Student: The target is a sugar phosphate isomerase/epimerase, with this sequence: MKGITFPAWHGKHYVTLAELLVRLGSFGLDVTWRVQFDEIVDPRCVEMARRSADAGMDTLTLLSLTTPFLQLIDAEAQGFAEDKLVLVLTEFDSSSWDVRAVDERVLSDLRRRYPGAKDL

The starting design is a 65-residue minibinder: SYTPEDRRALEDLLRRLAKIIDKIIVTGGEEEEALLREFAQEVKDLEPKGAKIRAEVARQARLNQ

Folding the sequences together gives this model.
């Protein structure tokens, strides 16, 4: 699975998981998410972990749980389409994002949005 | 899977959310609290629509069996 990496901070702006879910656009609409956390930073992370251990969350549910703002410290969101892993969003220490996708159009779109992105 | 109409409606809602994010980035924190509140409200309004759309898709799938 090909990937890109980019800083989580662009000036004073932190790229949240909610922002990435929105930037996925239509590529995220048929995806079920499971999220793993190394550090629980917010009560909403407890609910996300609970749902991830059960059936997972569709993108709209995950978006509602991460809105309006949630800064993460070491977390990974795995996206499944038809029970196949198609997306992986990994946040490292509030410092960087790795994005891996089966569909390279996801990576192309994100490279345009985050010009500091590098190939993994 | 979504009908073409429902998919278009969800894509349009996501585009509105993306525009709010773009405004947050451009303001550099100025008015950011108001924009985050607008973002949260749009997501709140989106969730019930998505649930209704998903329920309709499931009902149609059953009727087509």
């Amino acid at each position: 699975m090909k990937g890109i990496t980019f800083p989580a901070w662009h000036g004073k702006h932190y790229v949240t998981l909610a922002e990435l879910l929105v930037r996925l656009g239509s590529f995220g609409l048929d995806v079920t998410w499971r999220v793993q956390f190394d550090e629980i930073v917010d009560p909403r992370c407890v609910e996300m972990a609970r749902r991830s251990a059960d059936a997972g969350m569709d993108t709209l549910t995950l978006l509602s749980l991460t809105t309006p703002f949630l800064q993460l410290i070491d977390a990974e969101a795995q996206g499944f389409a038809e029970d196949k892993l198609v997306l992986v969003l990994t946040e490292f220490d509030s410092s960087s994002w790795d994005v891996r996708a089966v569909d390279e159009r996801v990576l192309s779109d994100l490279r345009r949005r985050y010009p500091g992105a590098k190939d993994l | 899977s979504y009908t073409p109409e429902d998919r278009r409606a969800l894509e349009d809602l996501l585009r509105r959310l993306a525009k709010i994010i773009d405004k947050i980035i451009v303001t550099g924190g100025e008015e950011e609290e108001a924009l985050l509140r607008e973002f949260a409200q749009e997501v709140k309004d989106l969730e019930p629509k998505g649930a209704k759309i998903r329920a309709e898709v499931a009902r149609q799938a059953r009727l087509n069996q």

Where do they meet?

Tutor: Two binder helices lie against a surface that includes the target's nonpolar Ala18, Val22, Leu29, Leu60, Leu63 and Pro68. The target also offers His13 and the charged Glu19, Arg23, Asp30, Asp58 and Arg113. However plausible, these structures and binding effects are all computed, not measured. Each candidate is compared with the parent sequence, meaning the best design so far, and every replacement is in the binder.

Student: Does Tyr2Asp/Ile24Gln/Ile25Asp make this a weaker binder in the predictions?

Tutor: Yes, it is predicted to be far weaker. Binder Tyr2 rests against target Leu29 and Asp30 and hydrogen-bonds to the Leu29 backbone, whereas aspartate makes no lasting contact. Binder Asp25 gives up most of the packing on target His13, and position 24 only grazes that histidine either way. Both new carboxylates may be unwelcome near acidic target residues, but no single replacement can be blamed.

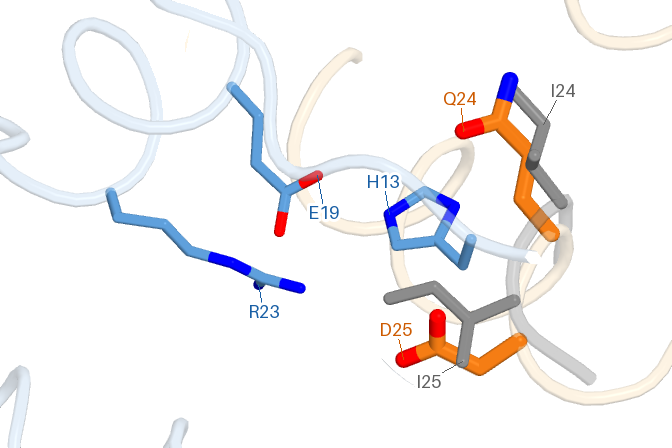
Ile25Asp and Ile24Gln near target His13, Glu19 and Arg23, with old side chains gray, new ones orange and target residues blue. Each close-up shows one of several predicted models, with close polar atoms joined by dashes; some don't hold up in repeat predictions, and the text doesn't count them.

Student: If we swap in Ser1Tyr, does the binder hold on any differently?

Tutor: Yes, it is predicted to lose some hold. The serine only brushes target Asp30. The new ring packs against it, but binder Tyr2 stops doing so, which suggests that one neighbor merely displaces the other.

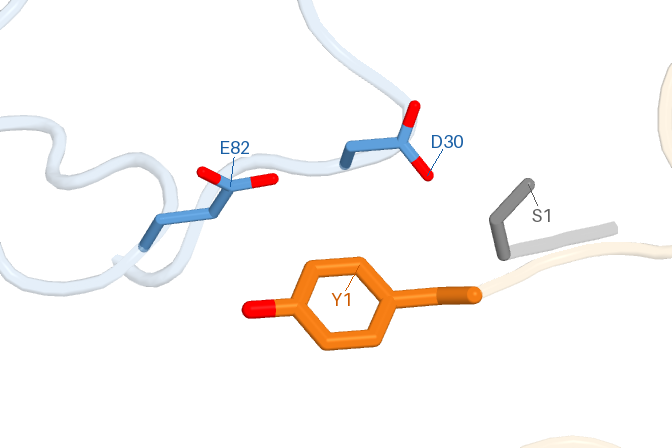
Ser1Tyr with target Asp30 and Glu82.

Student: Describe the change in predicted affinity from Leu10Val/Ala40Ser/Val43Lys.

Tutor: Predicted affinity falls. Binder Val10 still reaches target Leu29 and Leu60, but binder Ser40 slips from target Pro68, and binder Lys43 loses target Leu63. The hydrogen bond from binder Arg7 to the target's Ser26 backbone also goes. Polar groups probably suit this greasy patch poorly, though the three effects cannot be separated.

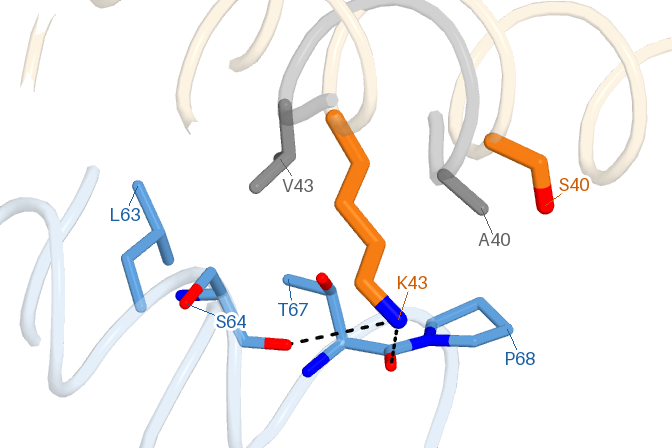
Val43Lys and Ala40Ser with target Leu63, Ser64, Thr67 and Pro68.

Student: Does Phe39Lys bring stronger predicted binding than the parent sequence has?

Tutor: No, modelled binding weakens. The phenyl ring in the second helix covers target Ala18, Val22 and Thr67, while lysine finds no stable partner. Binder Arg7 again loses its bond to target Ser26. A charge beside this largely nonpolar surface may matter as much as the missing ring.

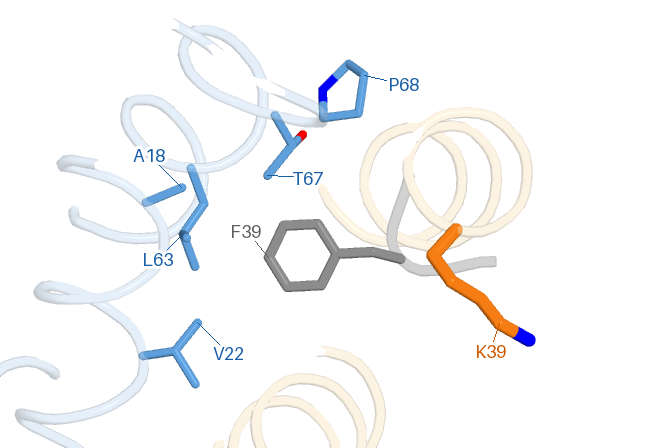
Phe39Lys with target Ala18, Val22, Leu63 and Thr67.

Student: Any predicted binding penalty from Asp22Trp/Ile25Leu/Gly50Tyr?

Tutor: Yes, a penalty is predicted. Binder Asp22 forms salt bridges with target Arg23 and Arg113, and tryptophan offers nothing in their place. Binder Leu25 keeps target His13. Binder Tyr50 gains packing on target Leu60 and a hydrogen bond to target Asp58, but binder Arg54 loses its salt bridge to that aspartate. The lost charge pairs plausibly outweigh the gains.

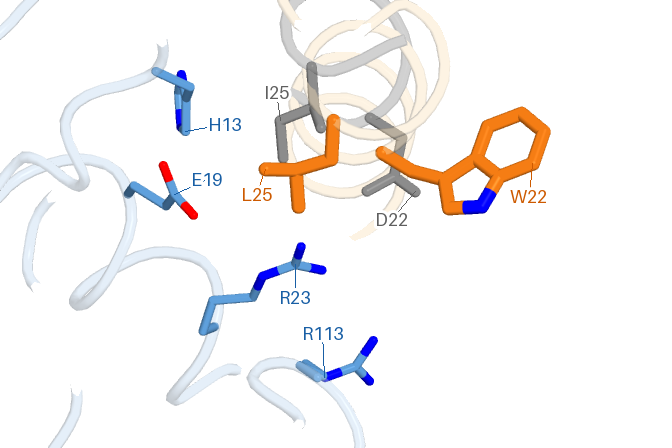
Ile25Leu and Asp22Trp with target His13, Glu19, Arg23 and Arg113.

Student: Is Leu10Ile/Ile21Arg/Ile25Leu expected to make a weaker binder?

Tutor: Yes, a much weaker one by prediction. Binder positions 10 and 25 keep their partners. Binder Ile21, in the first helix, lies across target Glu19, Val22 and Arg23; arginine forms a salt bridge with Glu19 but abandons the other two. Binder Tyr2 and Arg7 also lose their hydrogen bonds to the target backbone, so the disturbance seems to spread along the interface.

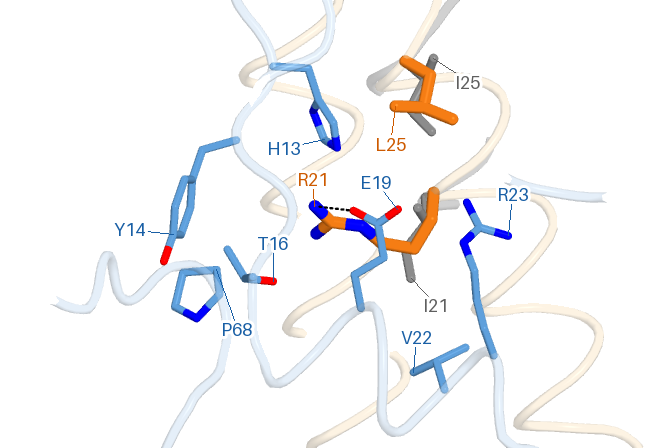
Ile21Arg and Ile25Leu with target His13, Glu19, Val22 and Arg23.

Student: With Ile21Val alone, does the binder hold on any differently?

Tutor: Yes, its predicted hold loosens. Valine is one carbon smaller, and it keeps target Glu19 while losing Val22 and Arg23. In this parent sequence, isoleucine's extra reach appears useful.

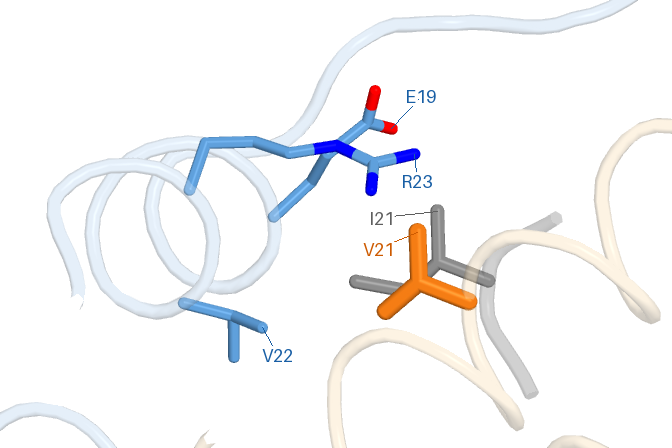
Ile21Val with target Glu19, Val22 and Arg23.

Student: How does predicted affinity change with Ile21Ala/Ile25Trp/Phe39Leu?

Tutor: Predicted affinity drops. Binder Trp25 spreads over target His10, His13 and Tyr114 and hydrogen-bonds to target Glu19. However, binder Ala21 only skims target Arg23, and binder Leu39 keeps target Thr67 without Ala18 or Val22. Shrinking two side chains around target Val22 may cost more than the tryptophan supplies.

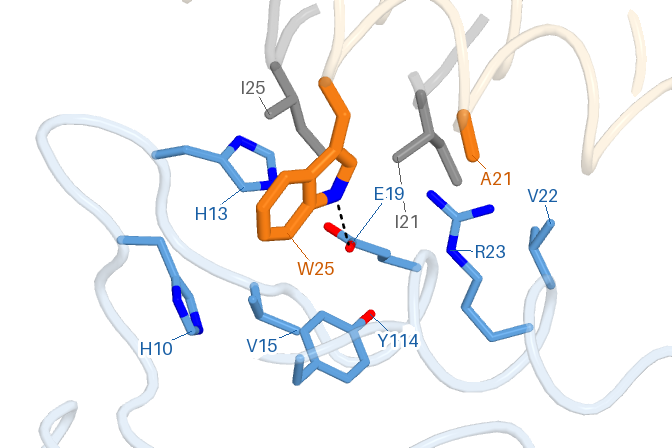
Ile25Trp and Ile21Ala with target His10, His13, Glu19, Val22, Arg23 and Tyr114.

Student: Does Thr27Ala give stronger computed binding than the parent sequence?

Tutor: Yes, stronger binding is predicted, and this candidate becomes the parent sequence. Neither side chain at this binder loop position makes a lasting contact with the target, so the contacts do not explain the gain.

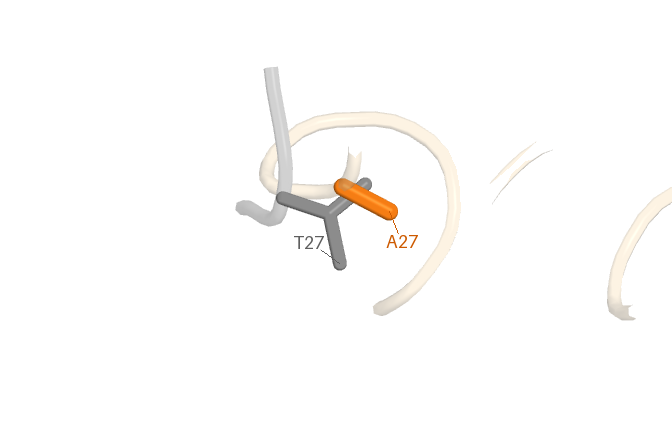
Thr27Ala, with no target residue close enough to draw.

Student: Any predicted penalty from Gly28Asp?

Tutor: None to speak of, and no predicted bonus either. Glycine and aspartate both stay free of the target in this loop, which seems to tolerate the charge. The parent sequence keeps glycine.

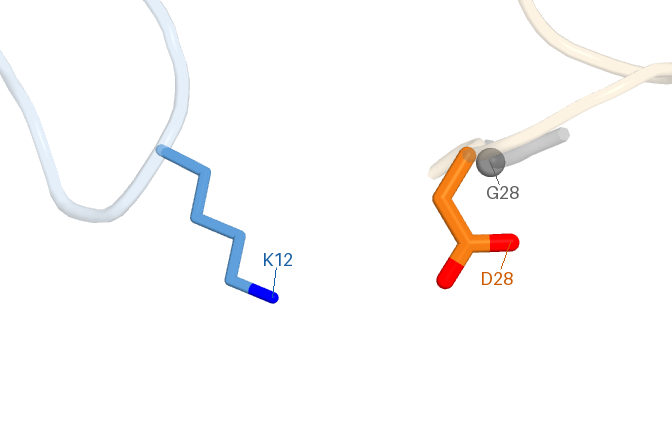
Gly28Asp with target Lys12.

Student: Does Asp22Val make this a weaker binder in the predictions?

Tutor: Yes, it is computed to be weaker. The salt bridges to target Arg23 and Arg113 vanish, and binder Arg7 and Glu11 lose contacts with target Ser26. Because this replacement comes alone, it is more direct evidence that the arginine pair favors an acidic partner.

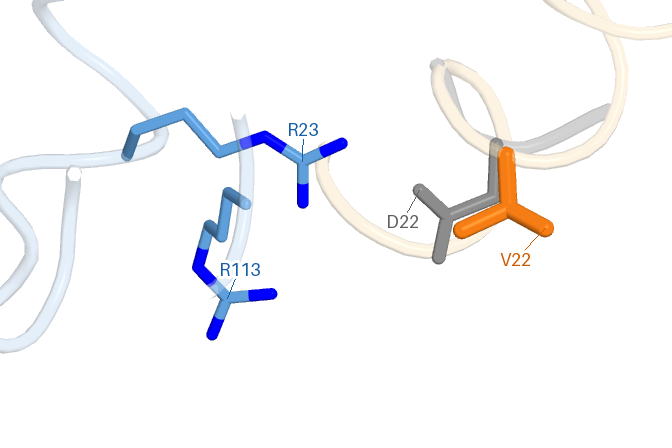
Asp22Val with target Arg23 and Arg113.

Student: If we swap in Tyr2Leu/Glu11Asp/Ile24Lys, does the hold change?

Tutor: Yes, the modelled hold slackens. Binder Leu2 only brushes target Leu29, where tyrosine packs. Binder Glu11 hydrogen-bonds to target Ser26 in this parent sequence, and the shorter aspartate apparently cannot reach well enough. Binder Arg7 loses its bond to that serine too, while position 24 stays marginal. Each replacement's share is unresolved.

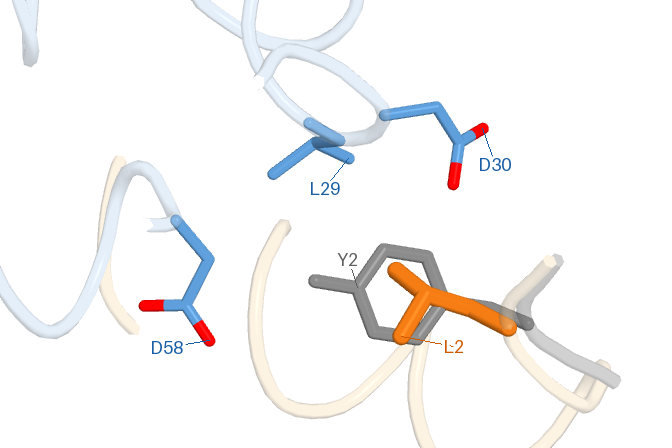
Tyr2Leu with target Leu29, Asp30 and Asp58.

Student: Describe what Tyr2Asn/Ile25Tyr/Leu46Phe does to predicted affinity.

Tutor: Predicted affinity rises, and all three replacements enter the parent sequence. Binder Tyr25 keeps target His13 and adds packing and a hydrogen bond with target Glu19. Binder Phe46 sits on target Leu60, as leucine does, while binder Asn2 loses the packing on target Leu29. Elsewhere, binder Leu14 gains target Val22, and binder Phe39 gains target Leu63. The new rings may fill the interface better, but neither is tested alone.

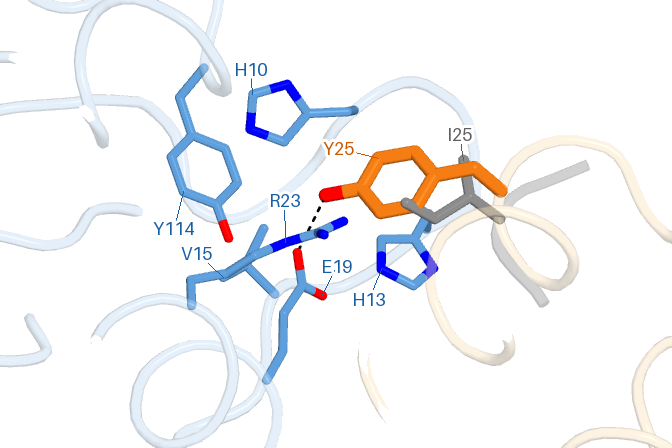
Ile25Tyr with target His10, His13, Glu19 and Arg23.

Student: Does Asn2Tyr bring stronger predicted binding than this parent sequence has?

Tutor: Yes, computed binding strengthens, and the tyrosine is carried forward. Asparagine hardly reaches target Asp30, whereas tyrosine lies on target Leu29 and Asp30 and hydrogen-bonds to the Leu29 backbone. That pairing of ring and hydroxyl seems to outweigh the contacts that binder Arg7 and Glu11 give up nearby.

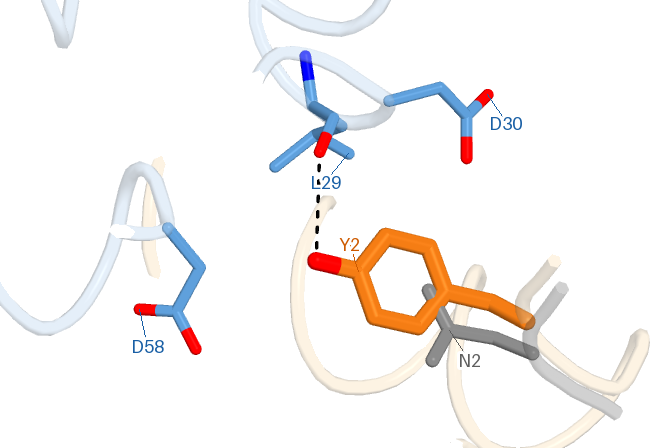
Asn2Tyr with target Leu29, Asp30 and Asp58.

Student: Any predicted binding penalty from Tyr2Ile?

Tutor: Essentially none is predicted, nor any bonus, so tyrosine stays. Isoleucine loses target Leu29 but packs against target Asp30 and hydrogen-bonds to it through the binder backbone. Meanwhile, binder Arg7 settles onto target Leu29. This alternative arrangement may compensate.

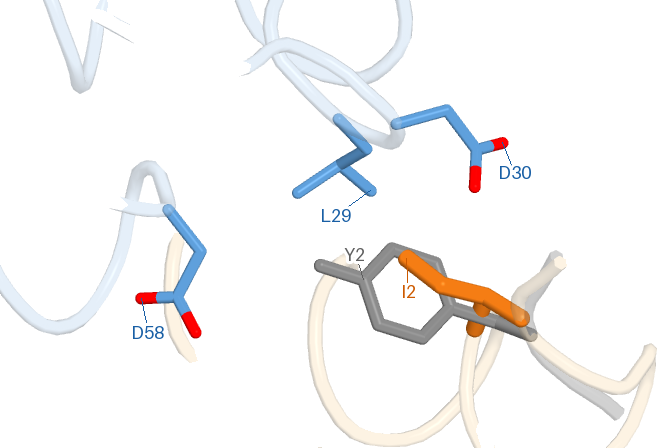
Tyr2Ile with target Leu29, Asp30 and Asp58.

Student: Is Tyr25Glu expected to make a weaker binder?

Tutor: No, predicted binding is about unchanged, and the parent sequence stands. Glutamate keeps target His13 but loses the hydrogen bond to target Glu19 and puts a like charge near it. A new salt bridge with target Arg23 plausibly offsets those costs.

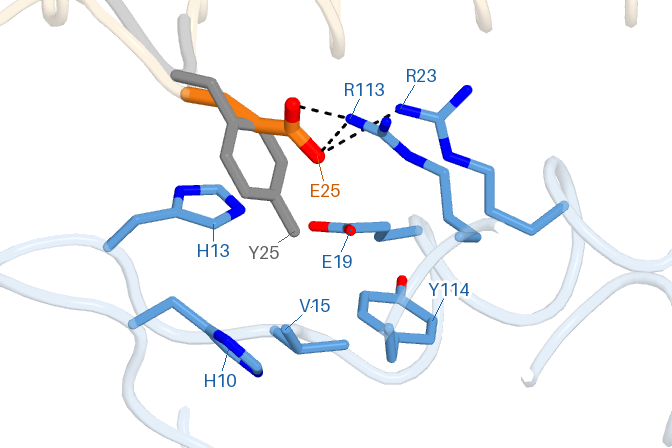
Tyr25Glu with target His13, Glu19, Arg23 and Arg113.

Student: If we swap in Phe39Ser, does the binder hold on differently?

Tutor: Not really; the predicted hold is much as before, and phenylalanine stays. Serine gives up target Ala18, Val22, Leu63 and Thr67 and only grazes Pro68, so the contacts do not explain this tolerance. It hints that lysine's earlier penalty involves more than losing the ring, though the parent sequences differ.

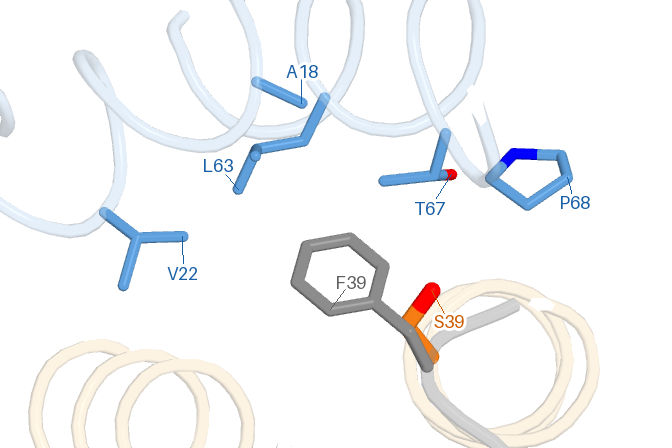
Phe39Ser with target Ala18, Val22, Leu63, Thr67 and Pro68.

Student: Describe the change in predicted affinity from Ile21Val in the present parent sequence.

Tutor: Predicted affinity holds roughly steady, and isoleucine is retained. Valine again loses target Val22, but now keeps target Arg23 as well as Glu19. That contact, perhaps with binder Leu14 now covering target Val22, may be why the same replacement costs less here.

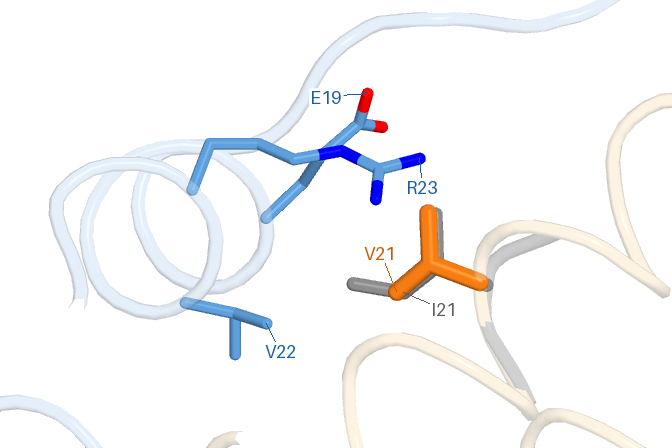
Ile21Val with target Glu19, Val22 and Arg23.

Student: Which design comes out best overall?

Tutor: The one carrying Ile25Tyr/Thr27Ala/Leu46Phe, with its original Tyr2 back in place. It is predicted to bind far better than the start, and its interface is modelled with confidence. Its sequence is: SYTPEDRRALEDLLRRLAKIIDKIYVAGGEEEEALLREFAQEVKDFEPKGAKIRAEVARQARLNQ

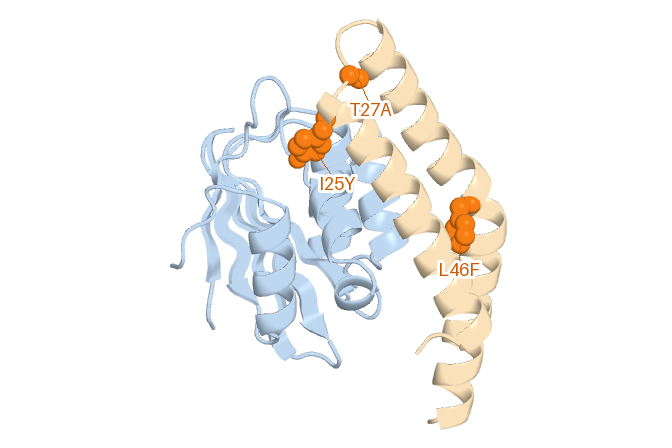
The final complex, with the target pale blue, the binder pale orange and side chains that differ from the start as orange spheres.

Student: What does this target want from a binder?

Tutor: The predictions favor a nonpolar face with well-placed polar partners around it. In the binder's first helix, Leu10, Leu14, Leu17 and Ile21 cover the target's Val22 and Leu29. In its second, Leu36, Phe39, Ala40, Val43 and Phe46 cover the target's Ala18, Leu60, Leu63, Thr67 and Pro68. The best design tolerates valine at 21 or serine at 39, so a residue with many contacts is not always indispensable.

They also favor an acid at binder position 22, facing target Arg23 and Arg113. Binder position 25 does well with tyrosine or glutamate, each of which rests on target His13 and finds a polar partner. Binder position 2 suits tyrosine or isoleucine beside target Asp30, and alanine is preferred to threonine at binder position 27 for unclear reasons. The best design also pairs binder Arg7, Glu11 and Arg54 with target Asp30, Ser26 and Asp58, respectively.

The predictions argue against removing the binder's Asp22, or giving it tyrosine at 1, asparagine at 2 or lysine at 39. Aspartate at binder positions 2, 11 or 25, arginine or alanine at 21, and polar residues at 40 and 43 also look unfavorable, although those appear only alongside other replacements.